Designing a nanobody against the copper sensor CsoR

A methionine lies on one helix of CsoR, the copper-sensing transcriptional repressor from Alphaproteobacteria, in a nonpolar patch with charged residues nearby. This surface is the site for a series of nanobody variants.

Target sequence: MKRMAHEHKDPTALVTRLRRIEGQVRGIQKMLEEDRDCMDVVTQIQAARAALAKVEAEVLRRHMESCIEGAIVAGDAEAQRKLVTELMTALTKSI

Starting nanobody: EVQLVESGGGLVQAGGSLRLFCAASGFTSSDSIDAWLRQAPGKRREWVALIITSGSIVQAKSVKDRFTISRDNAKNTVSLQMNSLKPEDTAIYFCAKFQLLDGELYISWGQGTQVTVSS

Numbering runs sequentially along each chain, without an antibody scheme. Every structure here, and every gain, loss or tie, is a computed estimate rather than a measurement. Each trial makes its swaps in the reference, the best nanobody so far, and only an improvement replaces it.

Problem: What does Gly103Ala do in the binder's CDR3 loop?

Solution: Predicted binding is about the same. Glycine only grazes the target's Arg17 and Lys54, and alanine only grazes Arg17, so the added methyl group finds little to pack against.

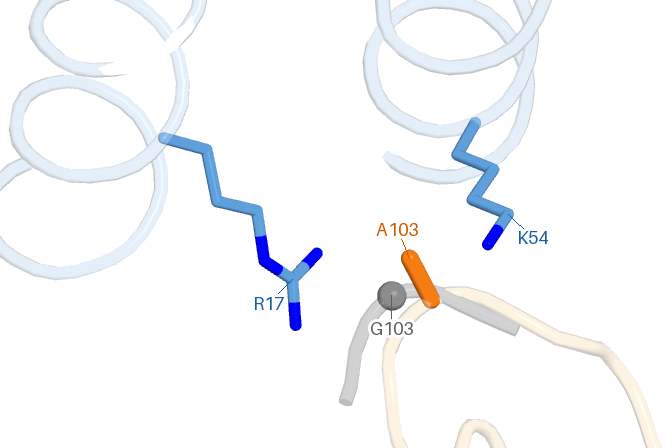
Gly103Ala near target Arg17 and Lys54, with the old side chain gray, the new one orange and target residues blue. In every panel, a dashed line is a polar contact in that particular model; the description keeps to bonds found in a majority of the models.

Problem: How does Ile52Leu fare in CDR2?

Solution: It is predicted to improve binding and enters the reference. Isoleucine rests against the target's Glu65, whereas leucine also reaches Ile68 and Glu69. Moving the branch farther from the backbone probably fits this helix better. Elsewhere, binder Leu105 gains contact with target Arg61.

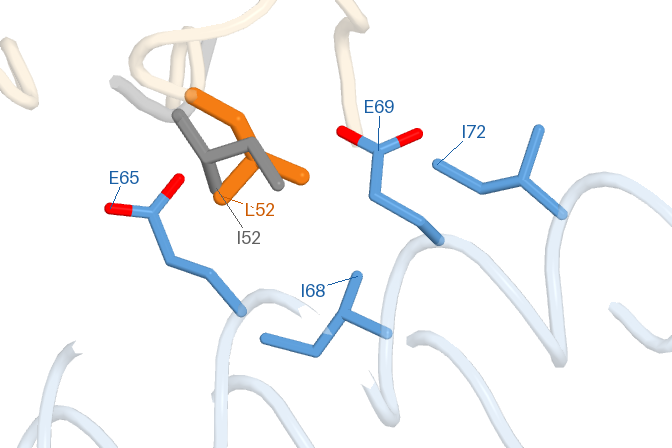
Ile52Leu with target Glu65, Ile68, Glu69 and Ile72.

Problem: What follows when Ile107Glu puts a charge in CDR3?

Solution: The variant is predicted to bind about as well, and isoleucine stays. Its nonpolar contact with target Ile95 gives way to glutamate's faint touch on Leu91 and Thr92, suggesting that the original contact contributes little.

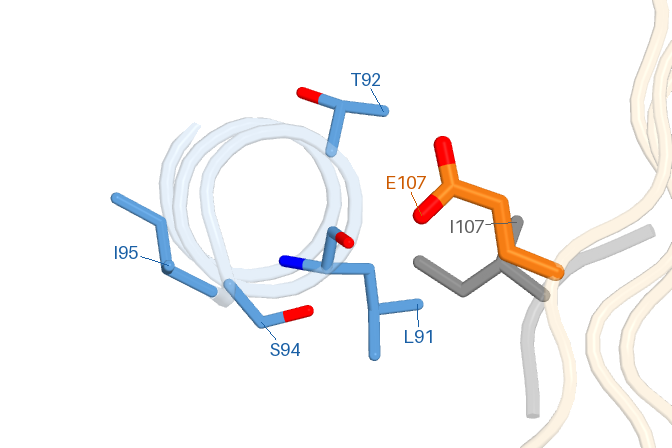
Ile107Glu with target Leu91, Thr92, Ser94 and Ile95.

Problem: What happens when Asp102Gln removes a charge from CDR3?

Solution: No real change in binding is predicted. The aspartate's backbone hydrogen-bonds to target Arg17, while glutamine makes no lasting contact, so that bond appears dispensable here.

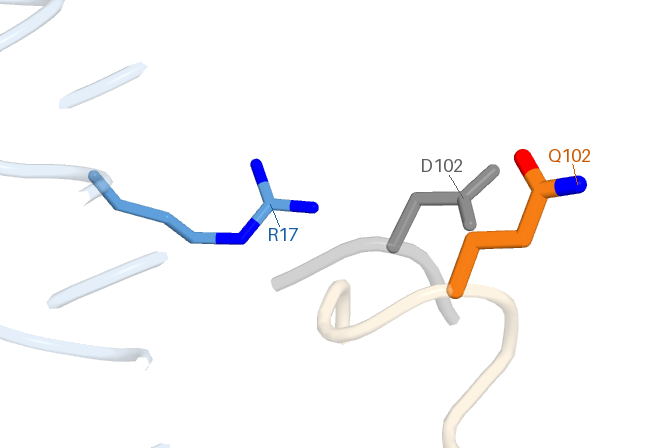
Asp102Gln beside target Arg17.

Problem: How does CDR2 respond to Thr53Ser + Ser56Leu?

Solution: The pair is predicted to impair binding greatly and is dropped. In the reference, Thr53 hydrogen-bonds to target Glu65, and Ser56 to target Glu69. The variant docks differently, with Ser53 holding no steady contact and Leu56 lying against the target's Gln80 and Arg81. Losing the bonds to the glutamates may be responsible, but the trial cannot separate the swaps.

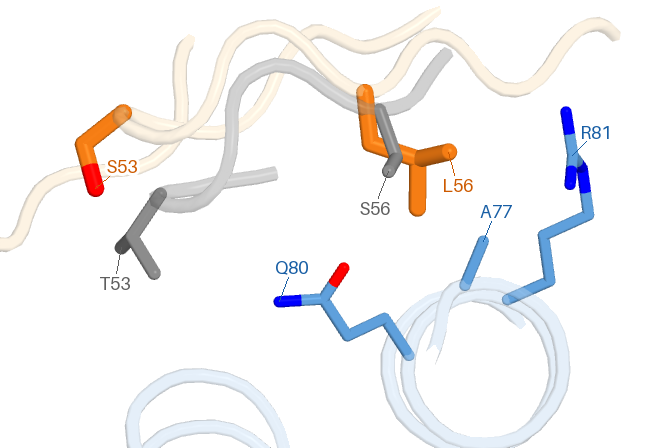
Thr53Ser + Ser56Leu with the binders overlaid, near target Ala77, Gln80 and Arg81.

Problem: What comes of shortening a CDR3 side chain with Leu105Val?

Solution: Predicted binding holds level, so leucine remains. It touches the target's Ala57, Arg61 and Ile95, while valine meets Glu58 and Leu91. One set of packing partners seems to substitute for the other.

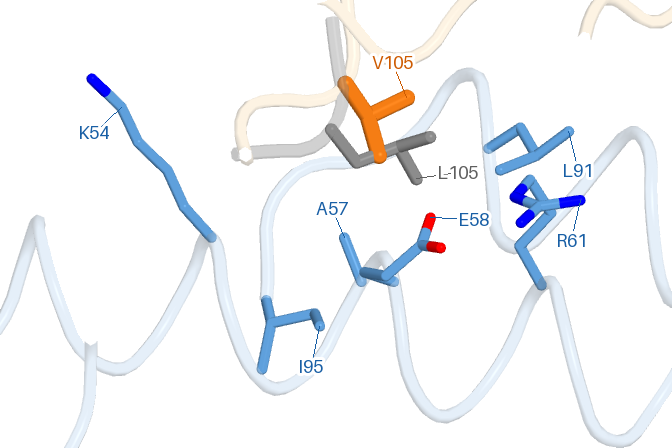
Leu105Val among target Lys54, Ala57, Glu58, Arg61, Leu91 and Ile95.

Problem: What is the effect of Glu104Gly in CDR3?

Solution: This design is predicted to bind better and becomes the reference. Glutamate forms salt bridges with the target's Arg17 and Lys54, which glycine merely brushes. However, new hydrogen bonds join the backbones of binder Leu105 and target Lys54, and link binder Tyr106 to target Arg17. Glycine plausibly lets the loop settle against the helix, outweighing the salt bridges. Farther off, binder Ser54 gains a backbone hydrogen bond with target Glu65, while binder Ile33 and Leu52 lose some packing.

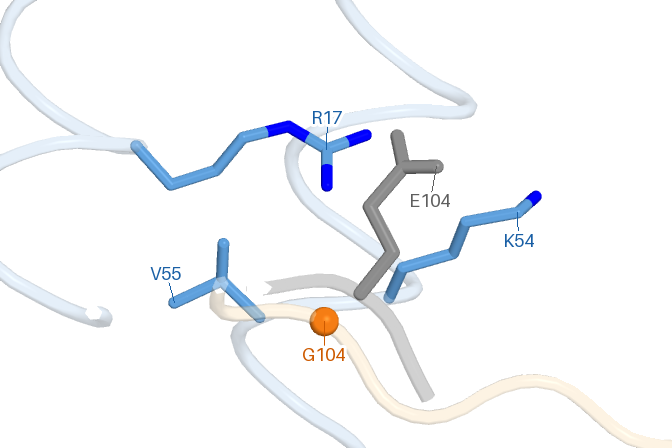
Glu104Gly with target Arg17, Lys54 and Val55.

Problem: What does Ser56Val + Val58Trp do in CDR2?

Solution: Predicted binding is far worse. The swaps remove the hydroxyl that bonds to target Glu69 and put a large ring where valine fits against target Gln80 and Val84. Either could be the cause, and the variant has no reliable docked structure to inspect.

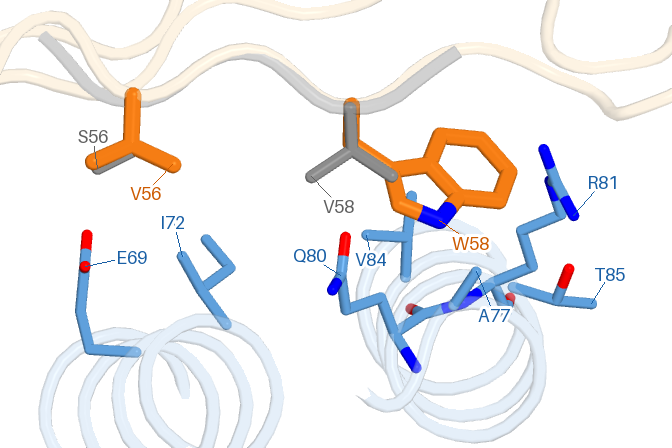
Ser56Val + Val58Trp overlaid on the reference, near target Glu69, Gln80, Arg81 and Val84.

Problem: How does Tyr106Val in CDR3 compare?

Solution: It is predicted to bind much like the reference, which keeps tyrosine. That residue hydrogen-bonds to target Arg17 and leans on Lys54, whereas valine has no stable partner. A new salt bridge from binder Asp102 to Arg17, replacing a backbone hydrogen bond, may compensate.

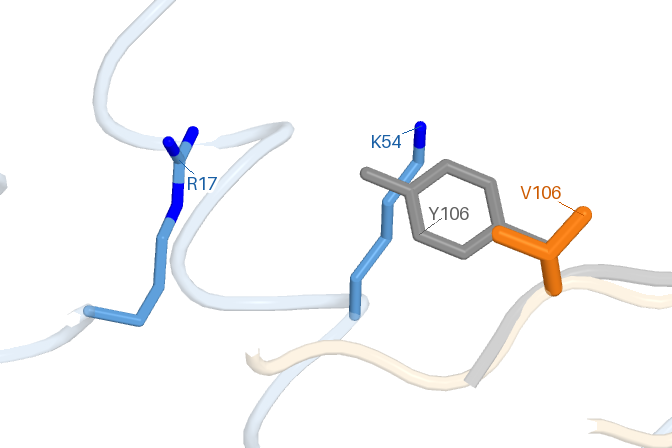
Tyr106Val with target Arg17 and Lys54.

Problem: What if Val58Gln places a polar side chain in CDR2?

Solution: The swap is predicted to impair binding severely, and no dependable docking emerges. Glutamine is longer and more polar than valine, and probably suits the spot against target Gln80 and Val84 poorly.

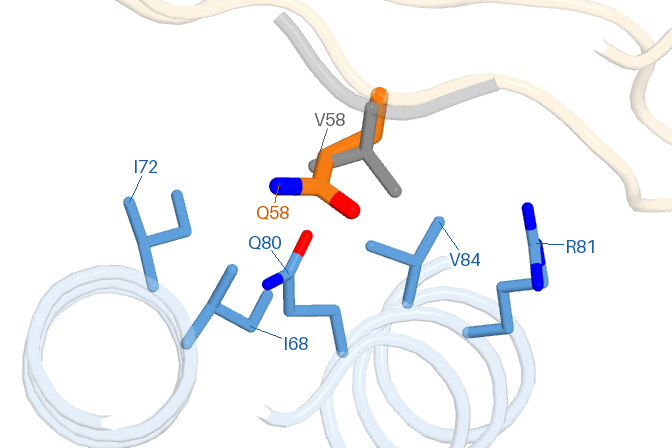
Val58Gln overlaid on the reference, near target Ile68, Ile72, Gln80 and Val84.

Problem: How does the aromatic swap Val58Phe fare at that position?

Solution: This variant is also predicted to bind far worse. It cannot be placed on the target with confidence, so its contacts are unknown. Since phenylalanine is nonpolar like valine, the likely difficulty is size or shape beside target Gln80 and Val84.

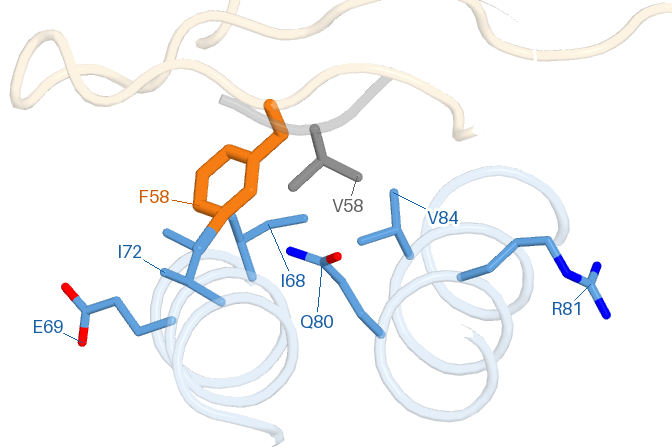
Val58Phe with target Ile68, Ile72, Gln80 and Val84.

Problem: What does Gly104Ile do in CDR3?

Solution: It is predicted to impair binding, so glycine stays. Isoleucine presses on the target's Arg17 and Lys54, which glycine only skims, but binder Leu105 loses its backbone bond to Lys54 and its packing on target Glu58. That bond is absent with both glutamate and isoleucine, suggesting that a sizable side chain holds the loop away.

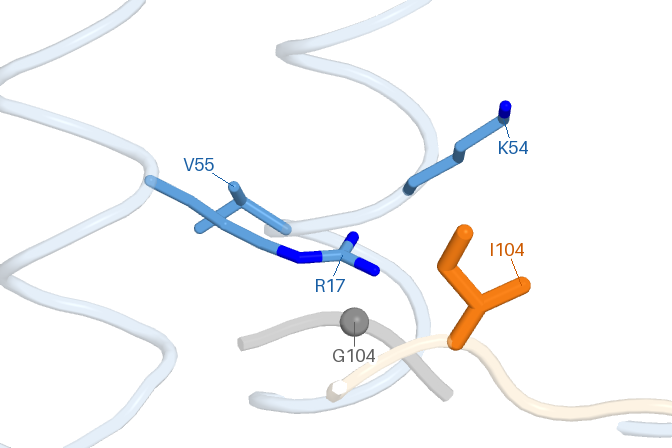
Gly104Ile with target Arg17, Lys54 and Val55.

Problem: What is the result of Val58Tyr in CDR2?

Solution: Much worse binding is predicted. Valine's packing on target Gln80 and Val84 gives way to no trustworthy arrangement, consistent with too little room for a ring, with or without a hydroxyl.

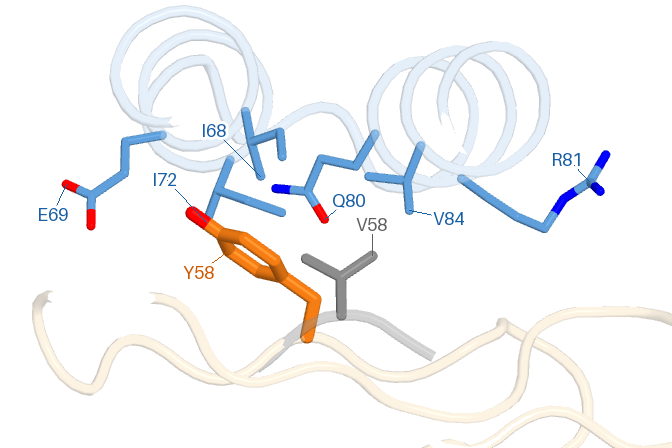
Val58Tyr with target Ile68, Ile72, Gln80 and Val84.

Problem: How does Thr53Ser + Ile107Leu, spanning CDR2 and CDR3, compare?

Solution: Together the swaps are predicted to improve binding, and both join the reference. Ser53 gives up threonine's packing on target Glu65 but keeps the hydrogen bonds. Leu107 lies against target Thr92 and Ile95, where isoleucine in the preceding reference meets Leu91. Binder Asp31 gains a salt bridge to target Arg61, though it also nears the like-charged Glu58. Neither swap can take sole credit, but serine's acceptability here hints that Ser56Leu is the trouble in the earlier pair.

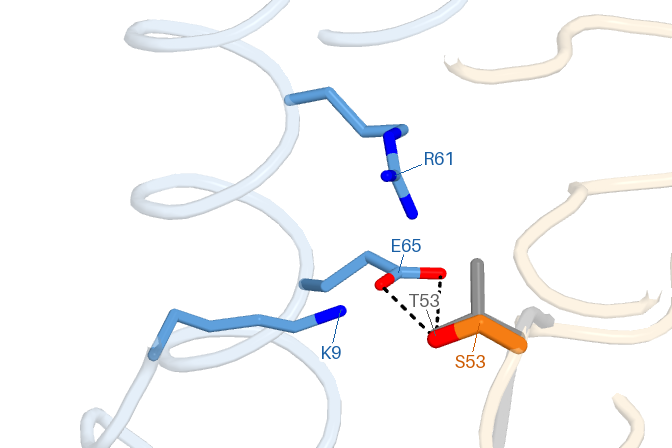
Thr53Ser with target Lys9, Arg61 and Glu65.

Problem: What happens with Phe98Val, near the start of CDR3?

Solution: The nanobody is predicted to bind far worse. Phenylalanine spans the target's Met88, Leu91 and Thr92, while valine reaches only Leu91. Binder Leu37 also loses Met88, and a new contact from binder Leu107 to that methionine apparently cannot make up the difference.

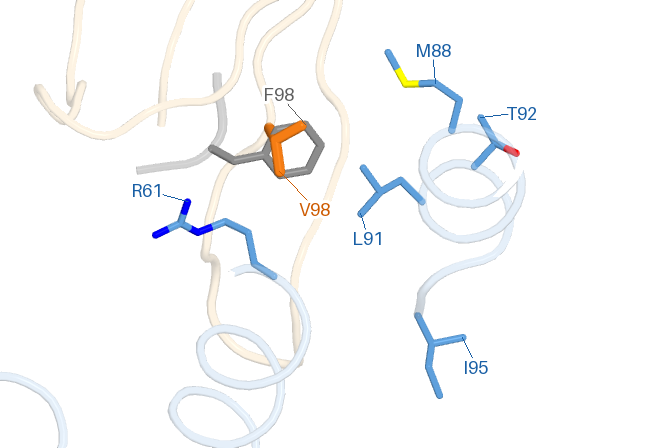
Phe98Val with target Arg61, Met88, Leu91, Thr92 and Ile95.

Problem: What does Phe98Leu do in the same place?

Solution: It is predicted to impair binding sharply, and phenylalanine stays. Leucine also keeps only target Leu91, while binder Leu107 and Trp109 lose their hold on target Thr92. Nonpolar character alone seems insufficient without the ring's breadth.

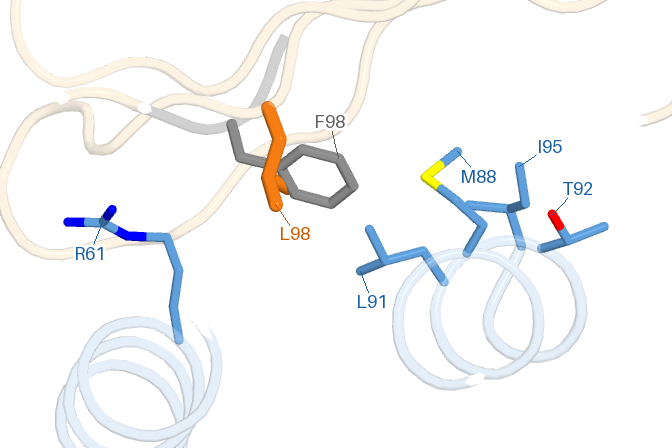
Phe98Leu with target Arg61, Met88, Leu91, Thr92 and Ile95.

The best design overall carries Ile52Leu + Thr53Ser + Glu104Gly + Ile107Leu. It is predicted to bind far better than the start, with moderate confidence in the modelled interface.

Final sequence: EVQLVESGGGLVQAGGSLRLFCAASGFTSSDSIDAWLRQAPGKRREWVALILSSGSIVQAKSVKDRFTISRDNAKNTVSLQMNSLKPEDTAIYFCAKFQLLDGGLYLSWGQGTQVTVSS

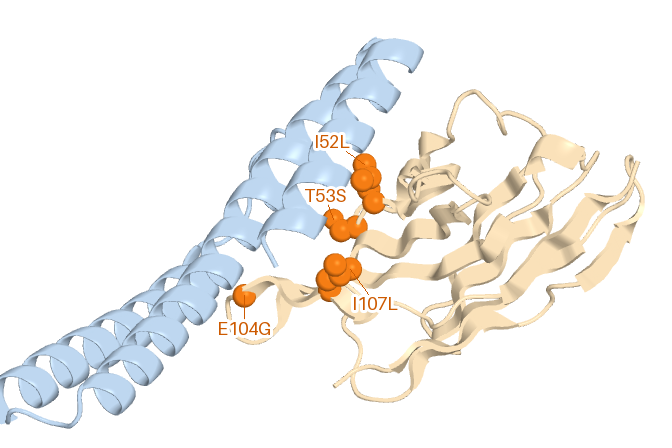
The final complex, with the target pale blue, the binder pale orange and side chains that differ from the start as orange spheres.

Against CsoR, the predictions favor a binder that covers the nonpolar patch with well-fitted side chains: aromatic Phe98 over target Met88 and Leu91, and compact Val58 against target Val84, supported by framework Leu37 and Trp47. Along the target's Glu65, Ile68 and Glu69, they favor leucine at binder position 52, with small hydroxyl residues at 53, 54 and 56 supplying hydrogen bonds. In CDR3 they favor glycine at 104, probably because it lets the neighboring backbone bond to target Lys54, while 102, 103, 105, 106 and 107 tolerate the swaps tried. They disfavor a larger residue at 58, a smaller aliphatic one at 98 and a sizable side chain at 104. Nonpolar residues at 56 are also suspect, although they appear only in paired swaps.